Changing a nanobody against a bacterial methionine sulfoxide reductase

The target is a bacterial peptide-methionine (S)-S-oxide reductase: MSLTKLAFGGGCHWCTEAVFDHLTGVERVEQGWISSLGPDAAFSEAVIVHFNAEEIGIAALVGVHLHTHSATNAHQLRGRYRSAVYTFSETQIEVCRRALKVWQQDFDRPLLTRVLPFVAFRESLPEHLDYYRNDPERPFCRRYIRPKLKLVEERFADLLKSGKGNNLAVHHM

The starting nanobody, numbered sequentially rather than by an antibody scheme: QVQLVESGGGLVQAGGSLRLSCAASGSNLRGFLFGWYRQAPGKQRELVAAILGERIIMYADSVKGRFTLSRDNAKNTVYLQMNSLKPEDTAVYYCNVYDNDDYWGQGTQVTVSS

Modelled complex:
């Protein structure tokens, strides 16, 4: 198993956690807050995604993220919901930048999502972890998370986990 | 480790057609973004078309409506059907799988004569 990690910000980390939890090859999602360098040092809502690089690629993860948050909208909450892909190595920087250039073809407006280096992570309080998984019938889940998951089902169906979220070698029917 | 092999290039007159193939070895590639790029002499390599899964297909503006990208999952192969070719489409065409290691094929030459 070739586990690696990449981190994402741009929307509420409850929504982002739920989206990545549903993707094939994603083994674990850490929900919290991330800081980067210089003007991006303030902590912003984000997730760290641990994934099997033999099953799902960085460009696919970036694509899902871009389509499940407001990646072209410059709004006042961008400090709290900084639109970014956070990288853990120099190799990831170039791959992520090219992924953004390719995905721009699927958006009518310029993508505002940036590639930023990871600096620090602060995990959410325990009562916020696995927010969707623990109770998908909560009003927030039905109103805000479910529509994003429906988008994934409609556009990224090939990337969804089998119904039970099994390991790479076993799929649910 | 993914290996990519391009084929189908050649010499064609303007207005003609060619079909490029990119055959991939290794594991199931449906979780990966596949891209076709081209590089003309003295120019930078540029995106032509990209595909993720079965339904997400993107085209550069310069080829939209003339080129069609498709895949055959049984053969782990991605196809680029190039119609209404122009001399400015002359380039070496490369396929790429977007991954941590950034895999590229060796390239296939397409030459469109006027």
């Amino acid at each position: 198993m070739s586990l690696t990690k990449l981190a994402f910000g741009g929307g509420c980390h409850w929504c982002t956690e739920a989206v990545f939890d549903h993707l094939t090859g994603v083994e674990r999602v850490e929900q919290g807050w991330i800081s980067s360098l210089g003007p991006d040092a303030a902590f912003s809502e984000a997730v760290i995604v641990h994934f099997n690089a033999e099953e799902i690629g960085i460009a696919a993860l970036v694509g899902v993220h871009l389509h499940t948050h407001s990646a072209t909208n410059a709004h006042q909450l961008r400090g709290r919901y900084r639109s970014a892909v956070y990288t853990f190595s120099e190799t990831q920087i170039e791959v992520c930048r090219r992924a953004l250039k390719v995905w721009q073809q699927d958006f009518d407006r310029p993508l505002l999502t940036r590639v930023l280096p990871f600096v620090a992570f602060r995990e959410s309080l325990p009562e916020h972890l696995d927010y969707y998984r623990n109770d998908p019938e909560r009003p927030f889940c039905r109103r805000y998370i479910r529509p994003k998951l429906k988008l994934v089902e409609e556009r990224f169906a090939d990337l969804l986990k089998s119904g039970k979220g099994n390991n790479l070698a076993v799929h649910h029917m | 480790q993914v290996q990519l092999v391009e084929s189908g290039g050649g010499l064609v007159q303007a207005g003609g057609s060619l079909r490029l193939s990119c055959a991939a070895s290794g594991s199931n590639l449906r979780g990966f973004l596949f891209g076709w790029y081209r590089q003309a002499p003295g120019k930078q390599r540029e995106l032509v078309a990209a595909i993720l899964g079965e339904r997400i297909i993107m085209y550069a503006d310069s080829v939209k409506g003339r080129f069609t990208l498709s895949r055959d999952n049984a053969k782990n192969t991605v196809y680029l059907q190039m119609n209404s070719l122009k001399p400015e489409d002359t380039a070496v065409y490369y396929c790429n799988v977007y991954d941590n290691d950034d895999y590229w094929g060796q390239g296939t030459q397409v030459t469109v004569s006027s």

All structures and binding outcomes here are computed predictions, and none has been measured.

The first variant changes the binder's Tyr98, a CDR3 residue lying against the target's Ala59, Arg98, Ala99 and Val102, to asparagine. In this model, Tyr98Asn appears to improve binding. Asn98 retains only the contact with Ala59, so the site may suit a small polar group better than a broad ring. This variant becomes the template, the best design so far, on which further changes are made.

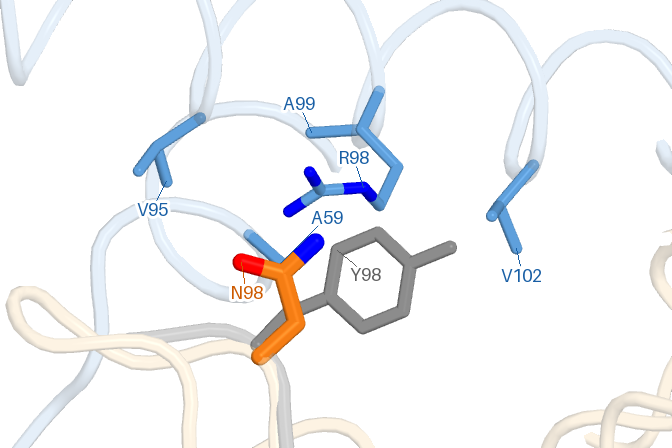
Tyr98Asn, with the old side chain gray, the new one orange, and target residues Ala59, Val95, Arg98, Ala99 and Val102 blue. Only one of the repeated predictions is pictured each time, with dashes for its possible hydrogen bonds; the text follows the consensus of the predictions, so the two can differ.

Next come Gly31Asn in CDR1 and Asn100Ala in CDR3. Gly31 makes a backbone hydrogen bond with target Gly57, while Asn100 only grazes the target. The variant is expected to surpass the template. Asn31 keeps that bond, adds one to the target's Glu55 backbone and touches its Ile56 and Leu159. Ala100 makes no lasting contact, and binder Arg30 gains a salt bridge with target Asp158. The added polar contacts may help, though neither change is tested alone. Both are carried forward.

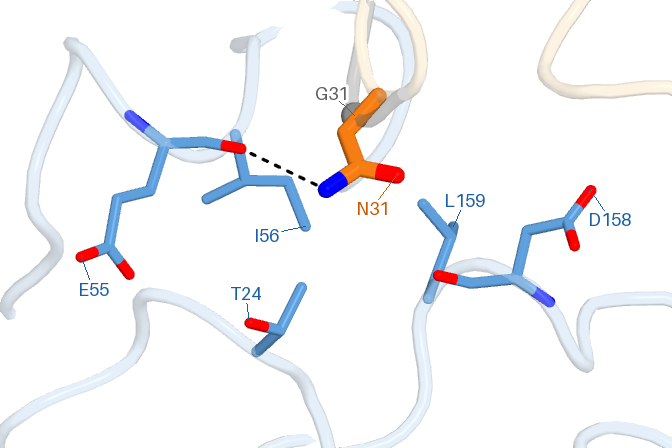
Gly31Asn, with target Glu55, Ile56, Asp158 and Leu159.

Phe32Gln and Asn98Trp follow. Phe32, in CDR1, rests along the target's Glu54 to Gly57 loop, and Asn98 now hydrogen-bonds to target Arg98 and the Val95 backbone. According to the prediction, this variant binds far worse than the template. Gln32 hardly reaches the loop, while Trp98 meets target Ala59, Val95, Arg98 and Val102 without those hydrogen bonds. Either loss could be responsible, and both changes are dropped.

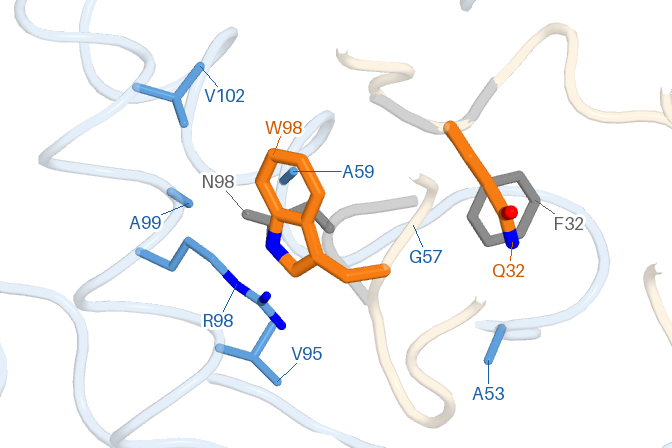
Phe32Gln and Asn98Trp, with target Ala53, Gly57, Ala59, Val95, Arg98 and Val102.

Asp99Ser and Ala100Asp alter neighbors in CDR3. Asp99 hydrogen-bonds to the backbone of target Ile58 and Ala59, whereas Ala100 has no stable partner. Here the prediction is tighter binding. Ser99 pairs backbone to backbone with Ile58, Asp100 touches target Ala53, and binder Asn98 shifts its hydrogen bonding to the Ile58 and Ala59 backbone. Binder Phe32 also reaches Ala53, and framework Tyr37 meets target Arg98. The loop may be better seated, and the pair enters the template together.

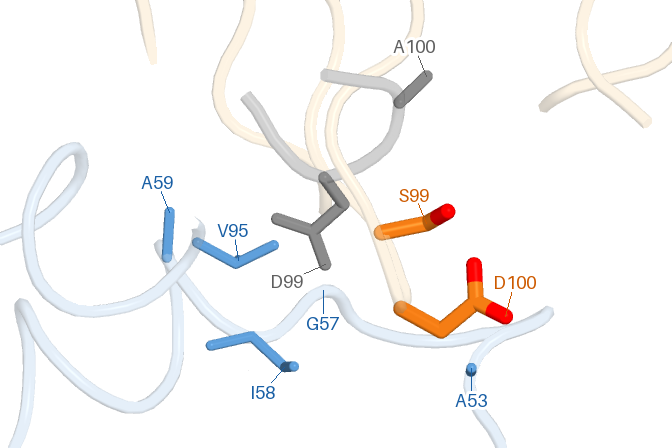
Asp99Ser and Ala100Asp, with target Ala53, Gly57, Ile58 and Ala59.

Ser99Thr adds a methyl group to the residue whose backbone bonds to target Ile58. Were the binder to take it on, predicted binding would stay about the same. Thr99 preserves that bond, plausibly because it does not involve the side chain, although binder Asn31 loses its bond to target Gly57. The template keeps serine.

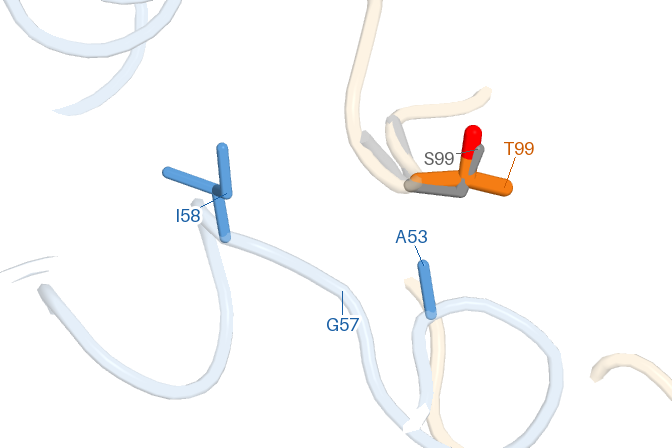
Ser99Thr, with target Ala53, Gly57 and Ile58.

Asp102Gly removes a CDR3 side chain that forms a salt bridge with target Arg98. The computed verdict is weaker binding. Gly102 has no lasting contact, and the binder also loses the Tyr37 contact with Arg98 and the Ser99 bond to Ile58. The charge pair probably helps hold the loop in place, though glycine's flexibility could also matter. Asp102 stays.

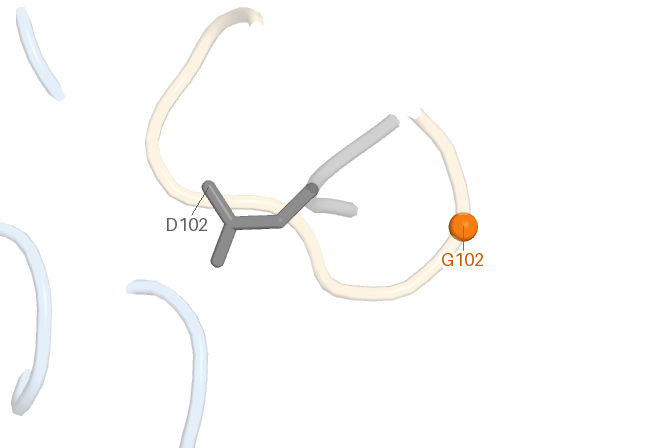
Asp102Gly, with the old binder laid onto the new pose and no target residue close enough to draw.

Asn98Tyr restores the original ring where asparagine now bonds to the backbone of target Ile58 and Ala59. In this model, it appears to leave the binder worse at binding. Tyr98 spreads across target Ala59, Val95, Arg98, Ala99 and Val102 but gives up those bonds. As in the first variant, asparagine is preferred, suggesting that a compact polar fit matters more here than contact area. The change is discarded.

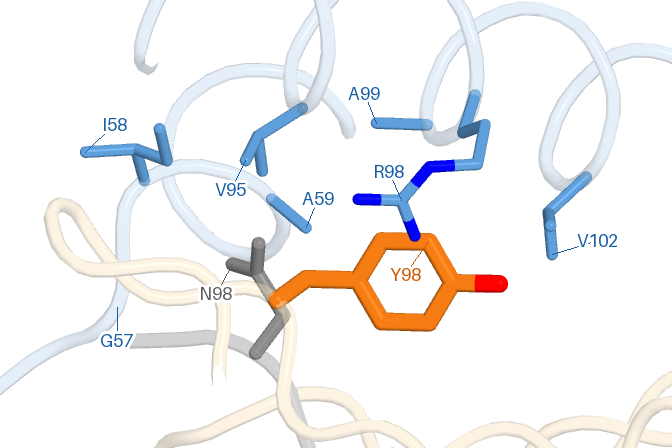
Asn98Tyr, with target Ile58, Ala59, Val95, Arg98, Ala99 and Val102.

Asn31Gly comes paired with Met58Phe in CDR2. Asn31 contacts target Glu55, Ile56, Gly57 and Leu159, and Met58 lies against target Val102, Trp103, Gln105 and Asp106. The variant is expected to roughly equal the template. Gly31 keeps only the backbone bond to Gly57, while Phe58 covers the same residues as methionine. Either the Asn31 side chain matters little or gains elsewhere offset its loss. Neither change is kept.

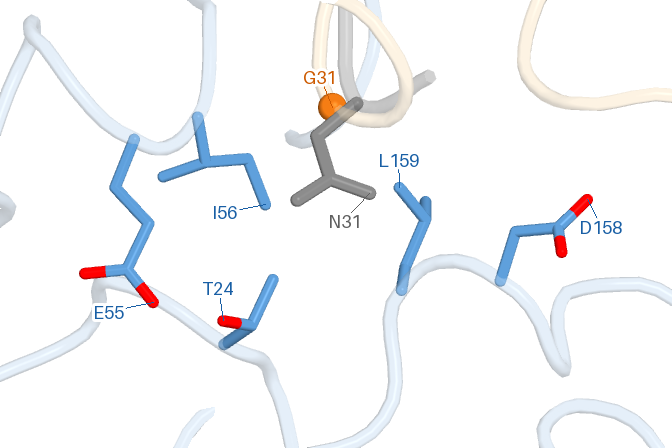
Asn31Gly, with target Glu55, Ile56, Asp158 and Leu159.

Phe32Met and Ile56Met put methionine at two sites. Phe32 spans target Ala53 to Gly57, and Ile56, in CDR2, touches target Trp103 and Phe156. According to the prediction, the variant binds much as the template does. Met32 still covers target Glu54 to Ile56, and Met56 keeps both aromatic partners while adding target Arg155. A flexible hydrophobic chain seems an adequate substitute at both sites, but the template is unchanged.

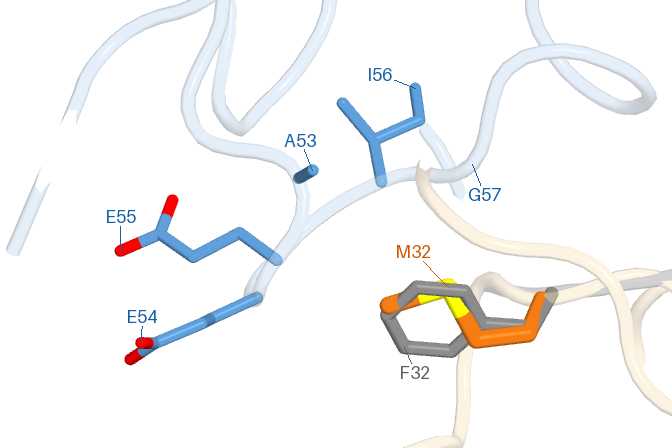
Phe32Met, with target Ala53 to Gly57.

Asn31Trp and Phe32Trp enlarge both CDR1 residues lying along that target loop, where Asn31 bonds to the Glu55 backbone. Here the prediction is far weaker binding. Trp31 touches target Asp158 and Leu159 but loses the Glu55 bond. Trp32 bonds to the target's Ala53 backbone yet no longer lies along the loop. Adjacent tryptophans are probably too bulky to settle here, and both are dropped.

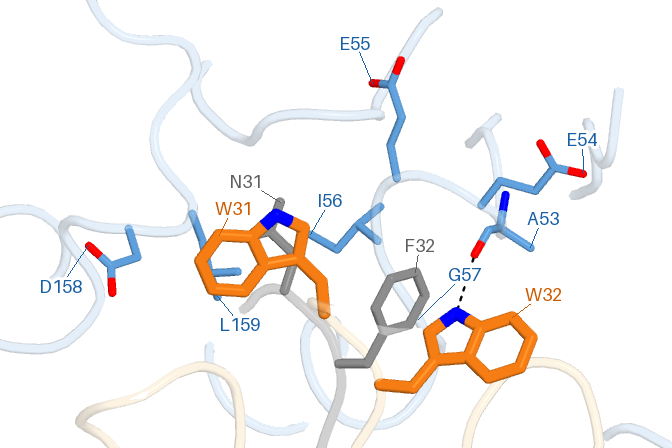
Asn31Trp and Phe32Trp, with target Ala53 to Gly57, Asp158 and Leu159.

Asp101Val replaces a CDR3 acid that touches target Thr91. With this change, predicted binding would be about the same. Val101 only brushes target Thr91 and Val95, suggesting a peripheral position whose charge contributes little. The template retains Asp101.

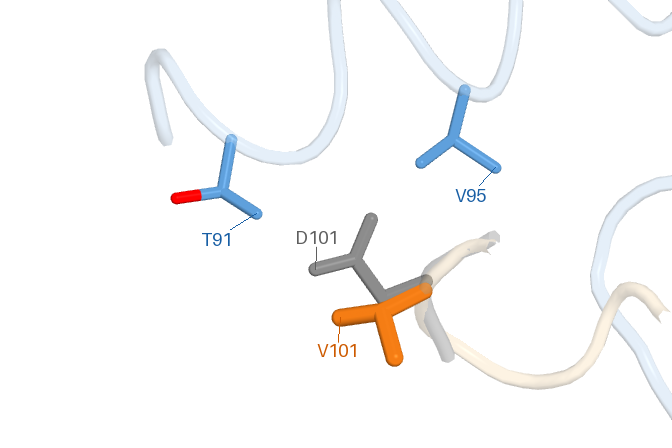
Asp101Val, with target Thr91 and Val95.

Asn98Leu and Asp101Lys replace the amide bonded to the target's Ile58 and Ala59 backbone and the acid beside its Thr91. The computed result is a loss of binding. Leu98 contacts target Ala59, Val95, Arg98 and Ala99, while Lys101 makes only glancing contact. Leucine is near asparagine in size, but its side chain cannot hydrogen-bond. That is a likely cause, though the charge reversal may contribute. Neither change is adopted.

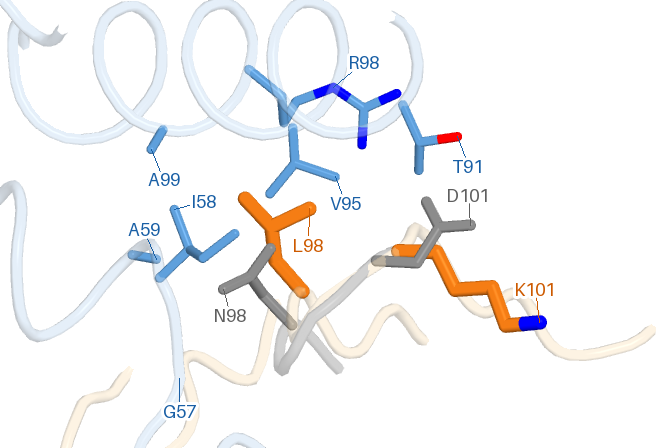
Asn98Leu and Asp101Lys, with target Ile58, Ala59, Thr91, Val95, Arg98 and Ala99.

Asp101Glu lengthens the acid next to target Thr91 while keeping its charge. In this model, the binder appears no better or worse at binding. Like valine, Glu101 just skims target Thr91 and Val95, again pointing to a tolerant edge position. The template stands.

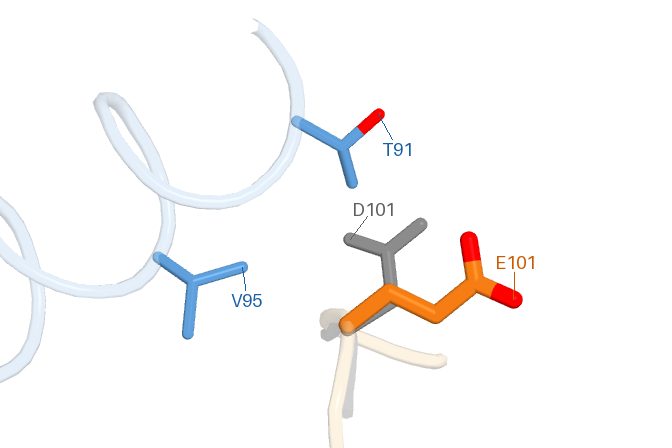
Asp101Glu, with target Thr91 and Val95.

Arg55Tyr and Met58Asn both fall in CDR2. Arg55 sits loosely near target Glu153, Glu154 and Ala157, and Met58 covers target Val102, Trp103, Gln105 and Asp106. The variant is expected to fall short of the template. Tyr55 reaches target Trp103, Arg155 and Phe156 and hydrogen-bonds to Asp106. However, Asn58 retains only Gln105, and binder Ile56 leaves Trp103. Lost hydrophobic cover may outweigh the tyrosine's gains, though the two effects cannot be separated. Both are set aside.

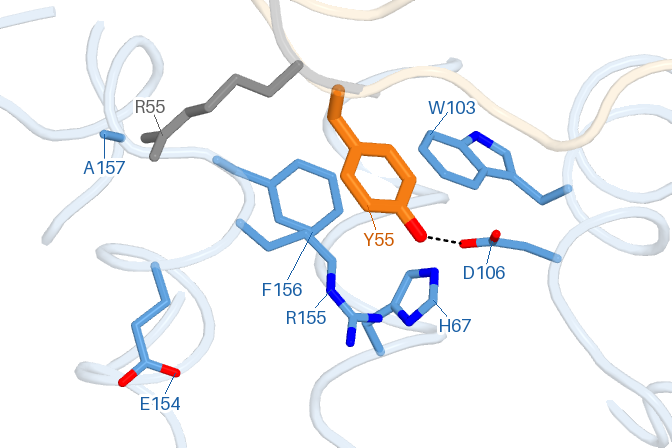
Arg55Tyr, with target Trp103, Asp106, Glu154, Arg155 and Phe156.

Asn98Val and Ser99Trp change the CDR3 pair that hydrogen-bonds to the backbone at target Ile58 and Ala59. According to the prediction, this variant binds far worse. Val98 touches Ala59 without asparagine's bonds. Trp99 keeps the Ile58 bond and reaches target Ala53 and Glu54, while binder Phe32 and Asp100 lose Ala53. Crowding by the indole may compound the missing hydrogen bonds, and the template keeps its pair.

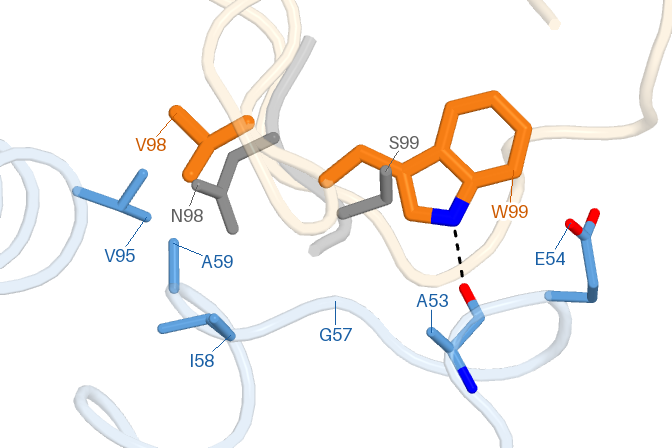
Asn98Val and Ser99Trp, with target Ala53, Glu54, Ile58 and Ala59.

Asp102Ala truncates the binder's salt-bridge partner for target Arg98. With it, predicted binding would weaken. Ala102 makes no stable contact, and binder Tyr37 again loses Arg98. Since alanine lacks glycine's unusual flexibility, the missing carboxylate is the likelier explanation for both results. Asp102 remains.

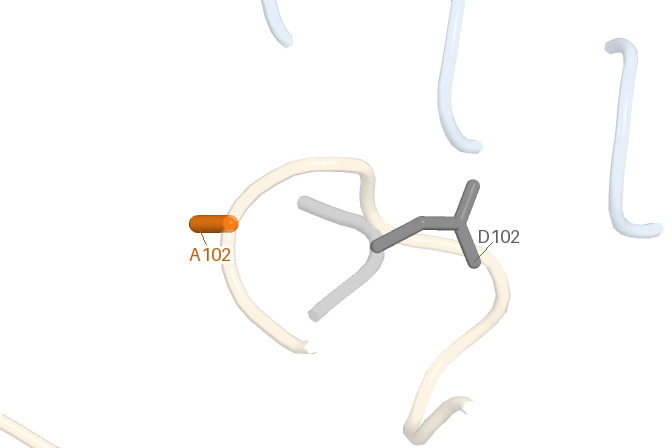
Asp102Ala, with the old binder laid onto the new pose and no target residue near enough to draw.

Phe32Val and Ser99Tyr shrink the residue covering target Ala53 to Gly57 and enlarge the one bonded to target Ile58. The computed outcome is poorer binding. Val32 scarcely reaches Gly57. Tyr99 keeps the Ile58 bond and adds one to the target's Ala53 backbone, but binder Asn98 loses its own bond to Ile58. The new ring apparently cannot replace the cover that Phe32 gives, and may itself disturb CDR3. Neither change is carried forward.

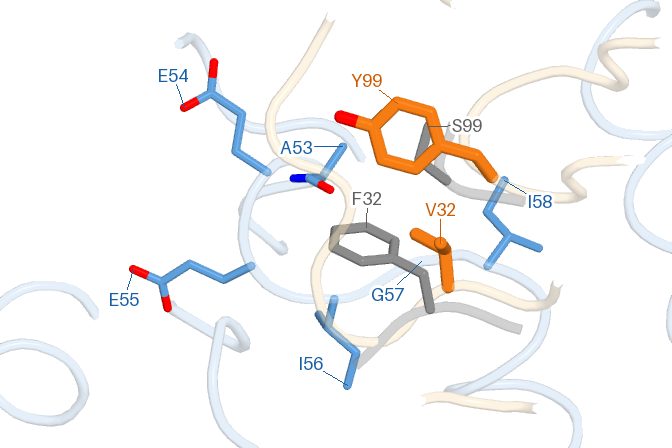
Phe32Val and Ser99Tyr, with target Ala53 to Ile58.

Gly53Arg adds a long, positive side chain at a CDR2 position that only skirts target Asp158. In this model, it appears to weaken binding. Arg53 does form a salt bridge with Asp158, but binder Arg30, Phe32 and Leu52 lose close contact with target Asp158, Ala53 and Phe156, respectively. The new charge pair may come at the cost of the surrounding fit, so glycine stays.

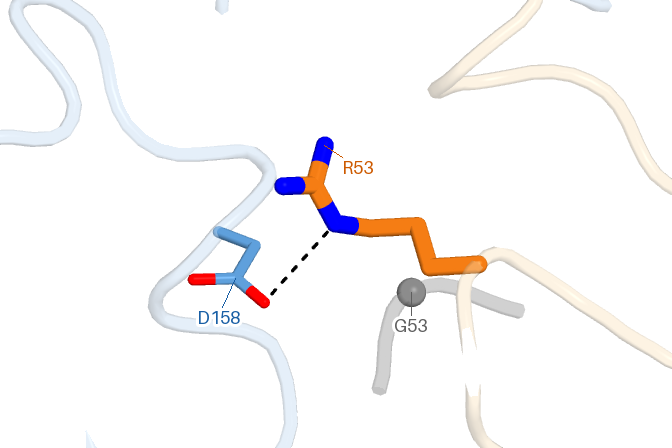
Gly53Arg, with target Asp158.

The best design overall is the template carrying Gly31Asn, Tyr98Asn, Asp99Ser and Asn100Asp. It is predicted to bind far better than the starting nanobody, with a confidently modelled interface.

Its sequence is: QVQLVESGGGLVQAGGSLRLSCAASGSNLRNFLFGWYRQAPGKQRELVAAILGERIIMYADSVKGRFTLSRDNAKNTVYLQMNSLKPEDTAVYYCNVNSDDDYWGQGTQVTVSS

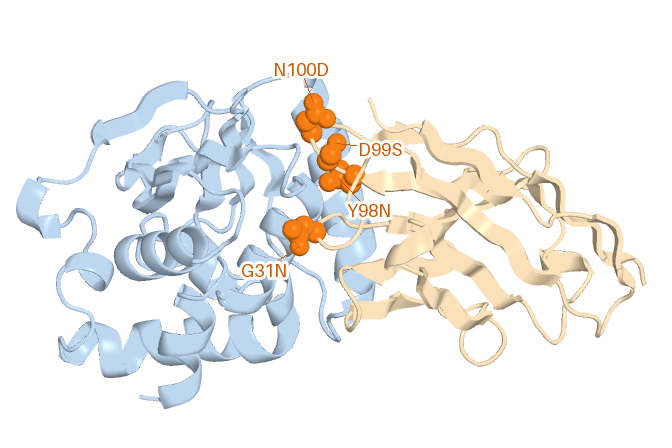
The whole final complex, with the target pale blue, the binder pale orange and side chains that differ from the start as orange spheres.

For this target, the predictions favor a compact CDR3 that hydrogen-bonds to the target's backbone at Ile58 and Ala59. That means asparagine at binder position 98 and a small residue, serine or threonine, at 99. They also favor Asp102 opposite target Arg98, whereas binder position 101 accepts valine or glutamate.

In CDR1, the favored design lays a sizable hydrophobic side chain at 32, phenylalanine or perhaps methionine, along the target's Ala53 to Gly57 loop. Position 31 bonds to target Gly57 through its backbone, with less evidence that its side chain matters, and Arg30 pairs with target Asp158. The nonpolar surface formed by target Val102, Trp103 and Phe156 is covered by binder Leu33, Leu47, Leu52, Ile56 and Met58. Of these, only 56 and 58 are varied, and hydrophobic substitutes appear tolerated at both.

The predictions disfavor tyrosine at 98, removing the acid at 102, and arginine at 53. On the less certain evidence of paired changes, they also disfavor other hydrophobic residues at 98, large rings at 99, adjacent tryptophans at 31 and 32, glutamine or valine at 32, and asparagine at 58. Added contacts are a poor guide here when they displace hydrogen bonds or close packing already in place.